The target is a DUF285 domain-containing protein from Mycoplasmopsis agalactiae: MGINREKLTSYWGYAVEPKYNESKTELKVIGWFINKIFDIQIEQIPQSVNKVPALPEYIDSLKNAFKDNLSDNIIGIENWDTKNVTDMSGVFWGAKNFNGNISKWDTSNVETMSSMF

The starting binder is a nanobody, numbered sequentially along its chain: QVQLVESGGGSVQAGGSLRLSCAASGSTSSIGYYGWFRQAPGKEREGVAALDTSDGSAYYANSVKGRFTVSLDNAKNTVYLQMNSLKPEDTALYYCAAEEKTDNDRLSISNFDYWGQGTQVTVSA

Folding the sequences together gives this model.
């Protein structure tokens, strides 16, 4: 899908539905929606997912993305390009087993990390 | 219940300003968000601005950021939209809307429980 951020945020209610494998252990298409502060926010990923595709560059907010996730590692997460992300609040809140490597995540534009873990 | 009545619409030349008002009445203490929406002919209704009643924080669509200001006068239960530097593409029917307090982050027309009748804004070149 071609990306025109101004067009995406001007269409109220625009969203992309997430897609999964049958067992909901692999996220195939990242879902997102326009939130109340007019940012592009990731749809929360089901607790059972342990494999993700690349992060689209237009995602502004990872708020609650992996809240309550059950996995100790999520395949693909280590290479997410987070340079445009401004909100990481609650990303792993309640993700009790998570021990994956996010050391490469660029947090330079992040404005909030409240309850990230 | 909550009722919303918009006023202040009209015609203006490009570069001009208008201030829309939305008088809220009824059980307004239950409102968590006020929003301004607009709908141009042949287009879907779109969000313009939102105001969080808990702390007065204001949020704007990219197309109006820097030009429009939303505010709330709690004493009058009136929400305002100050529109400056108006452009022809701002021409639309403008709606005030209100959402009951909730934890939902999604900007969706279905989340707003109460709507006004709309007020027309026309911007000529």
């Amino acid at each position: 899908m071609g990306i025109n951020r101004e067009k995406l945020t001007s269409y109220w209610g625009y969203a992309v539905e997430p897609k999964y494998n049958e067992s909901k252990t692999e996220l195939k298409v990242i879902g997102w929606f326009i939130n109340k502060i007019f940012d592009i926010q990731i749809e929360q990923i089901p607790q059972s997912v342990n494999k993700v595709p690349a992060l689209p560059e237009y995602i502004d907010s990872l708020k609650n993305a992996f809240k309550d996730n059950l996995s100790d590692n999520i395949i693909g997460i280590e290479n997410w390009d987070t340079k445009n992300v401004t909100d990481m609040s609650g990303v792993f809140w309640g993700a009790k087993n998570f021990n994956g490597n996010i050391s490469k995540w660029d947090t330079s534009n992040v404005e909030t990390m409240s309850s990230m873990f | 219940q909550v009722q919303l009545v918009e006023s202040g619409g009209g015609s203006v030349q490009a570069g001009g300003s208008l201030r829309l008002s939305c008088a809220a009445s009824g059980s307004t203490s239950s409102i968590g968000y006020y929003g301004w929406f607009r709908q141009a002919p042949g287009k879907e209704r779109e969000g313009v601005a939102a105001l969080d009643t808990s702390d007065g924080s204001a949020y704007y669509a990219n197309s109006v950021k820097g030009r429009f200001t939303v505010s709330l006068d709690n004493a009058k239960n009136t929400v305002y939209l100050q529109m400056n530097s108006l452009k022809p593409e701002d021409t639309a029917l403008y709606y005030c809307a209100a959402e009951e307090k909730t934890d939902n982050d999604r900007l969706s027309i279905s989340n707003f429980d109460y709507w006004g009748q709309g007020t027309q804004v026309t911007v000529s070149a």

All structures and mutation effects were computed, not determined by experiment.

## Mutant 1: E99K, F112Y

In the binder's CDR3, E99 formed a salt bridge with target K36, and F112 packed on target W12. The double mutation was predicted to reduce affinity, so the starting design remained the template, the best design so far. The mutant could not be placed reliably. Lysine facing K36 may have turned attraction into repulsion, though F112Y could also have contributed.

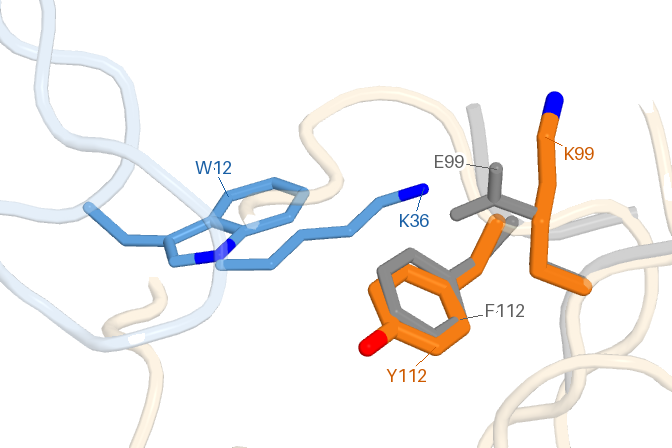
E99K and F112Y overlaid on the template's pose near target W12 and K36, with old side chains gray, new ones orange and target residues blue. These views use one predicted model apiece and draw its polar contacts as dashes; the text follows the consensus of the predictions, so the two can differ.

## Mutant 2: Y33E, Y59N, L107I

Binder Y33 (CDR1) lay against target K36, and Y59 (CDR2) against I37 and F38. L107 (CDR3) contacted target W12, I34, N35 and F38, and paired backbones with I34. Modelling suggested poorer binding, and the mutations were dropped. The pose was uncertain, but replacing two rings with small polar groups plausibly cost packing.

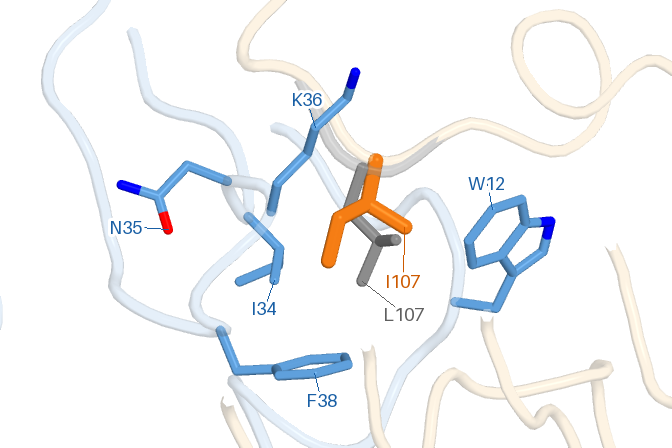
L107I beside target W12, I34, N35, K36 and F38.

## Mutant 3: T102S

Binder T102, in CDR3, only grazed target K36. Predicted affinity held steady, and the template was retained. Serine made the same faint contact, suggesting that threonine's methyl group contributed little.

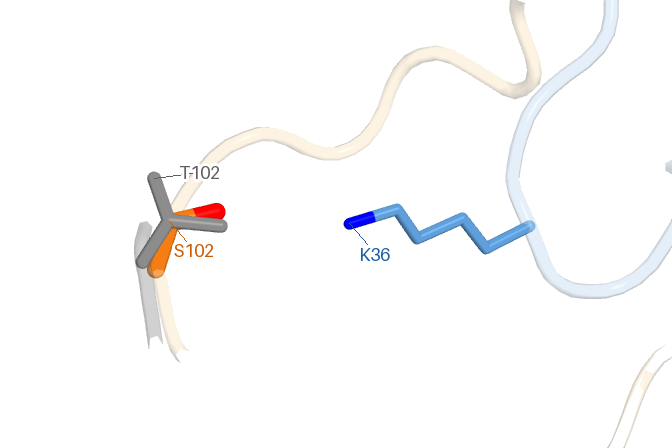
T102S near target K36.

## Mutant 4: Y33W

Binder Y33 rested on target K36. With tryptophan in place, predicted binding was stronger, and this mutant became the template. W33 touched the same lysine, and its broader ring may have covered more of that long side chain.

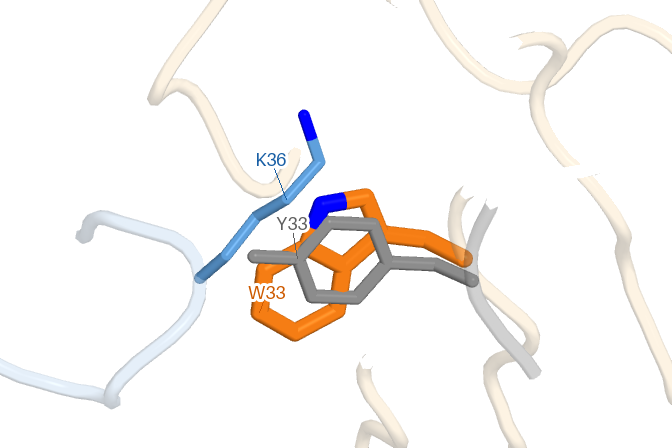
Y33W against target K36.

## Mutant 5: Y59L, L107R, S108G

Binder Y59 covered target I37 and F38, L107 sat among W12, I34, N35, K36 and F38, and S108 brushed W12. The combination was predicted to reduce affinity sharply and was discarded. No dependable pose emerged. One possible cause was placing arginine's charge in a largely hydrophobic site near K36.

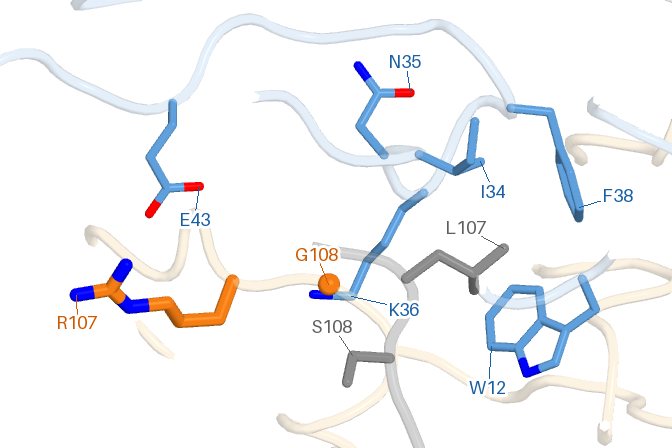
L107R and S108G overlaid on the template's pose, with target W12, I34, N35, K36, F38 and E43.

## Mutant 6: Y59M

This mutation alone replaced the binder ring lying on target I37 and F38. The calculation suggested poorer binding, so tyrosine stayed. The mutant's placement was uncertain, but hydrophobicity alone seemed insufficient at this position.

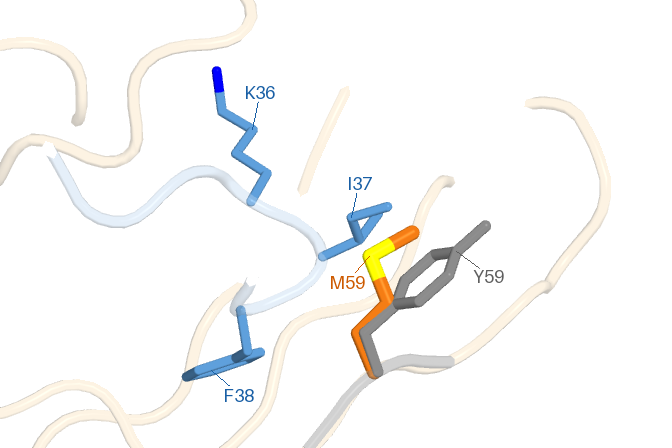
Y59M overlaid on the template's pose, with target K36, I37 and F38.

## Mutant 7: W33I, D105P, R106E

Binder W33 packed on target K36. In CDR3, D105 hydrogen-bonded to target Q41 and the K36 backbone and formed a salt bridge with K63. R106 paired with target E43, and both residues touched F33. Predicted affinity declined steeply, and the template stood. No reliable complex was obtained. Proline lacks both a charge and a backbone NH, and glutamate could repel E43, so several interactions may have failed together.

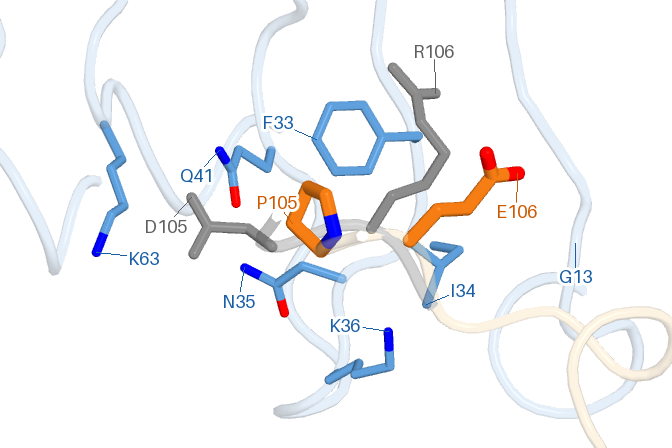
D105P and R106E with target G13, F33, I34, N35, K36, Q41 and K63.

## Mutant 8: W33Y, L107Y, S108Y

Binder W33 contacted target K36, L107 filled the site between W12 and F38, and S108 skimmed W12. With three tyrosines in place, predicted binding was weaker than for the template, which was kept. The binding mode was unresolved. Reversing Y33W probably cost something, and two adjacent rings may have crowded CDR3.

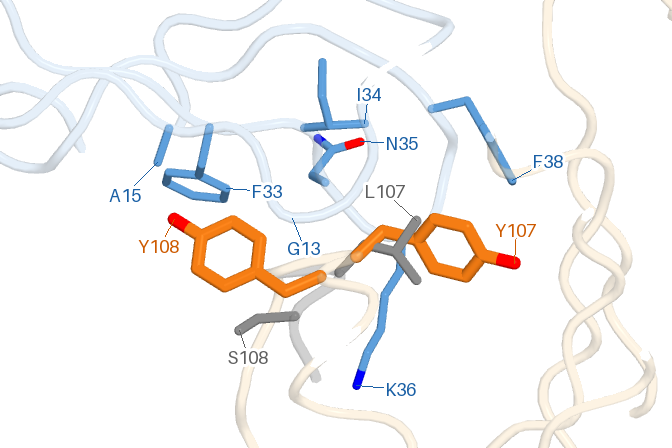
L107Y and S108Y with target G13, A15, F33, I34, N35, K36 and F38.

## Mutant 9: S108L, I109E

Binder S108 lightly touched target W12, while I109 packed against it. This pair was predicted to reduce affinity and was set aside. The pose was again unclear. Either added bulk at 108 or a charge beside the tryptophan ring could have been responsible.

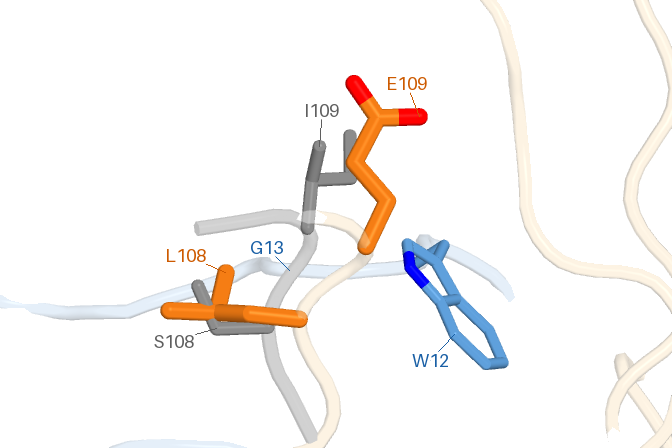
S108L and I109E near target W12 and G13.

## Mutant 10: A50H, D55S, T102S

In the binder's CDR2, A50 scarcely reached target K36 and F38, and D55 had no lasting contact. T102 grazed target K36. Modelling suggested much better binding, and all three mutations entered the template.

H50 packed on target Y11 and F38 and hydrogen-bonded to Y11 and the K36 backbone, while neither serine held a steady contact. In the binder's framework, F37 gained target Y11, N62 bonded to E6 and T9, and A61 left F38. Histidine filling unused space was the likeliest explanation, although A50H was never tested alone.

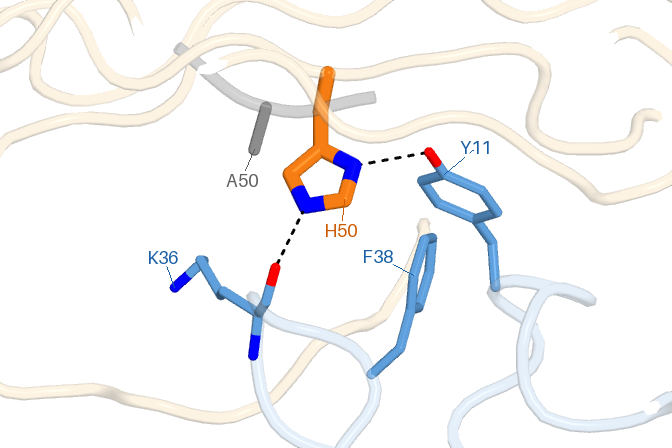
A50H with target Y11, K36 and F38.

## Mutant 11: S108L

Binder S108 now made glancing contact with target Y11, W12 and G13. Predicted affinity fell sharply, so serine stayed. Leucine packed on W12 and G13, and binder H50 gained target K36, but H50 and F37 both lost Y11. The larger side chain may have gained its contacts by nudging the binder out of position.

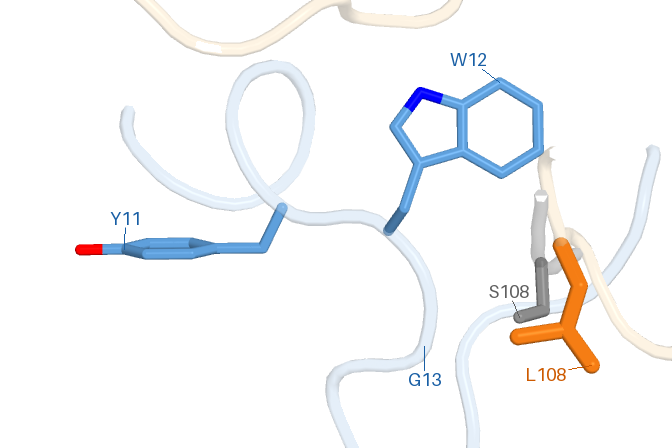
S108L with target Y11, W12 and G13.

## Mutant 12: W33Y, Y59R

Binder W33 lay on target K36, and Y59 on I37 and F38. With both mutations in place, predicted binding was stronger, making this the new template.

Y33 still covered K36. R59 kept tyrosine's packing partners and added a hydrogen bond to the I37 backbone. Binder H50 and F37 lost target Y11, but F37 settled on W12, E46 packed on S10, and G47 paired backbones with S10. Arginine's long stem and polar tip may have supplied what methionine could not, though the two mutations were not separated on this template.

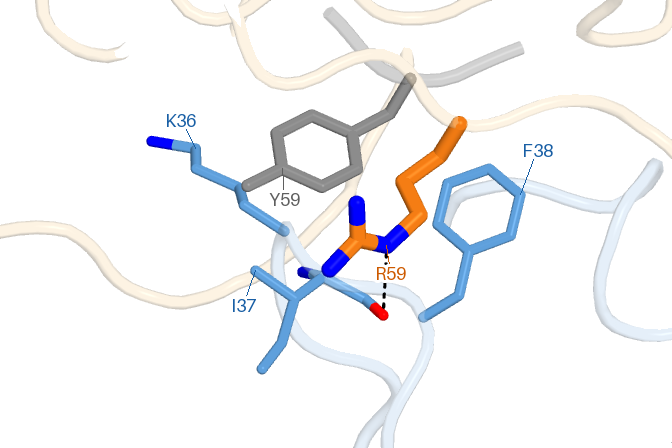
Y59R with target K36, I37 and F38.

## Mutant 13: L107M, S108H, I109Y

Binder L107 occupied its hydrophobic site and paired backbones with target G13 and I34. S108 brushed W12 and G13, and I109 made a backbone hydrogen bond with W12. The variant was predicted to reduce affinity greatly and was not kept.

M107 preserved leucine's contacts and added target K36, and H108 packed on G13, but Y109 lost the bond to W12. Binder E46, G47 and A61 all lost target S10, suggesting that the bulkier loop shifted the framework.

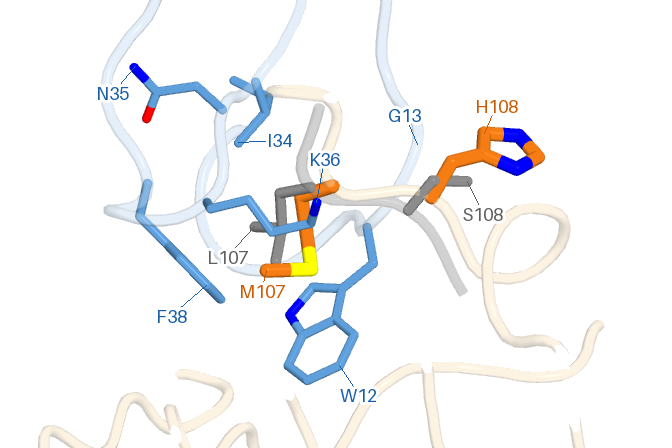
L107M and S108H with target W12, G13, I34, N35, K36 and F38.

## Mutant 14: S108R

Binder S108 sat at the edge of target W12 and G13. The calculation suggested much poorer binding, leaving the template unchanged. Arginine only skimmed G13, while binder G47 and A61 lost target S10 and N62 stopped packing on E6. As with leucine, the position seemed to tolerate bulk poorly.

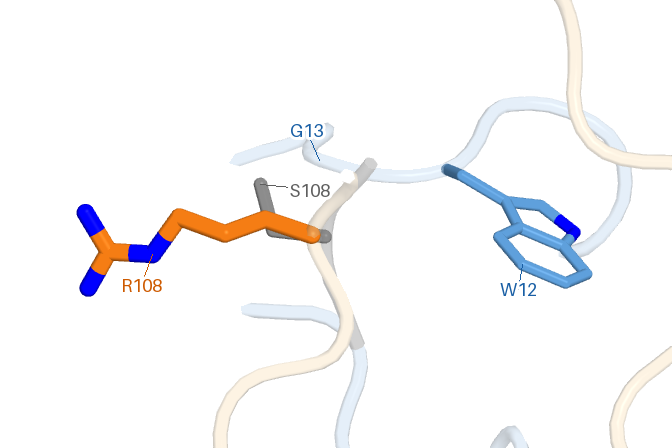
S108R near target W12 and G13.

## Mutant 15: R106W

Binder R106 packed on target F33 and formed a salt bridge with E43. Predicted affinity declined markedly, and arginine was retained. Tryptophan touched G13, A15 and F33, but the salt bridge vanished, as did binder I109's bond to target W12 and E46's contact with S10. Extra packing apparently could not replace the charge pair.

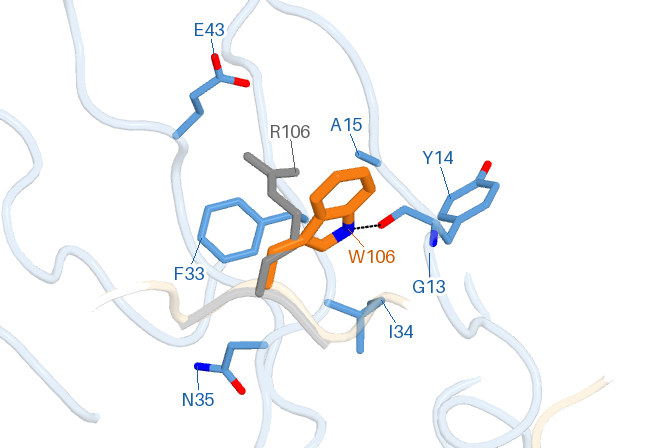
R106W with target G13, Y14, A15, F33, I34, N35 and E43.

## Mutant 16: Y33M, R59K, E99D

Binder Y33 and E99 both engaged target K36, while R59 packed on I37 and F38 and bonded to the I37 backbone. With these mutations, predicted binding was far weaker than for the template, which stayed. M33 and D99 kept their K36 interactions, but K59 lost the hydrogen bond, and the framework lost target S10. The effect could not be assigned to one mutation.

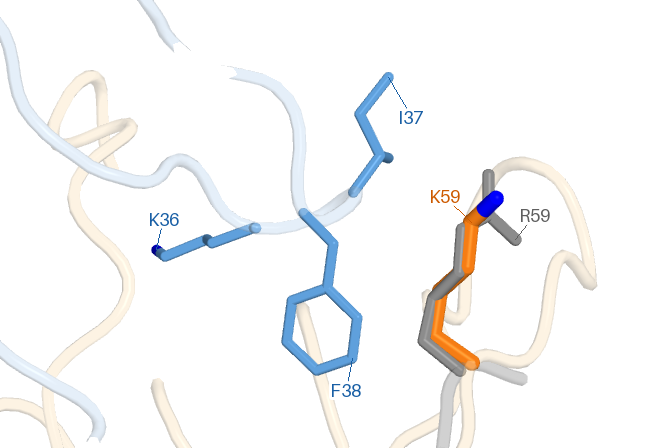
R59K with target K36, I37 and F38.

## Mutant 17: Y33M

Here only the binder ring on target K36 was replaced. This was predicted to be a strongly affinity-reducing change and was dropped. Methionine still touched K36, and binder L107 gained it, but E46, G47 and A61 lost target S10. Y33M could thus account for the previous decline by itself. A flat aromatic face may hold the lysine better than a flexible chain.

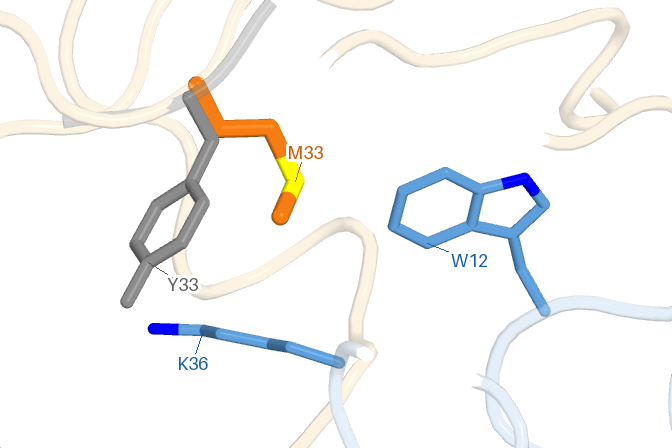
Y33M with target W12 and K36.

## Mutant 18: D105S, S108T

Binder D105 engaged target F33, K36, Q41 and K63, while S108 grazed W12 and G13. Modelling suggested far poorer binding, and neither mutation was kept. S105 retained only the backbone bond to K36, T108 just reached G13, and the framework lost target S10. Losing the K63 salt bridge and Q41 hydrogen bond probably mattered, though S108T may have contributed.

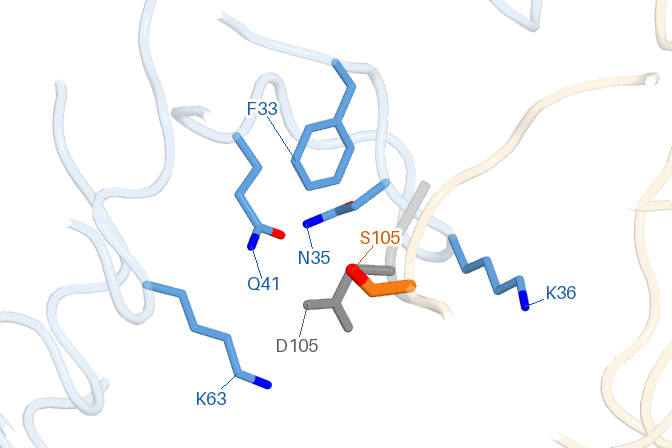
D105S with target F33, N35, K36, Q41 and K63.

## What the predictions favor

The best design was mutant 12, which carried A50H, D55S, Y59R and T102S and was predicted to bind far better than the starting nanobody: QVQLVESGGGSVQAGGSLRLSCAASGSTSSIGYYGWFRQAPGKEREGVAHLDTSSGSARYANSVKGRFTVSLDNAKNTVYLQMNSLKPEDTALYYCAAEEKSDNDRLSISNFDYWGQGTQVTVSA

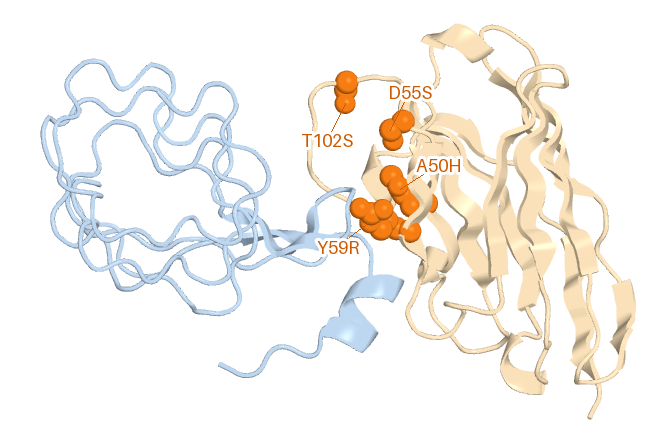
The final complex, with the target pale blue, the binder pale orange and side chains that differ from the start as orange spheres.

The predictions favored surrounding target K36 with an aromatic ring at binder position 33, an acid at 99 and backbone bonds from N104 and D105. They also favored complementary charges in CDR3, with binder D105 facing target K63 and R106 facing E43.

The target's hydrophobic patch around W12, I34, I37 and F38 was served by binder L107, F37 and F112, together with H50 and R59. The latter two arrived alongside other mutations, but their contacts suggested a preference for side chains that can both pack and hydrogen-bond. Binder positions 55 and 102 made little contact.

The predictions argued against bulk at binder position 108, methionine at 33 or 59, and removing the CDR3 salt bridges. Many of the sharpest modelled declines also loosened the framework's hold on target S10, so a new local contact was worth little if the rest of the interface slipped.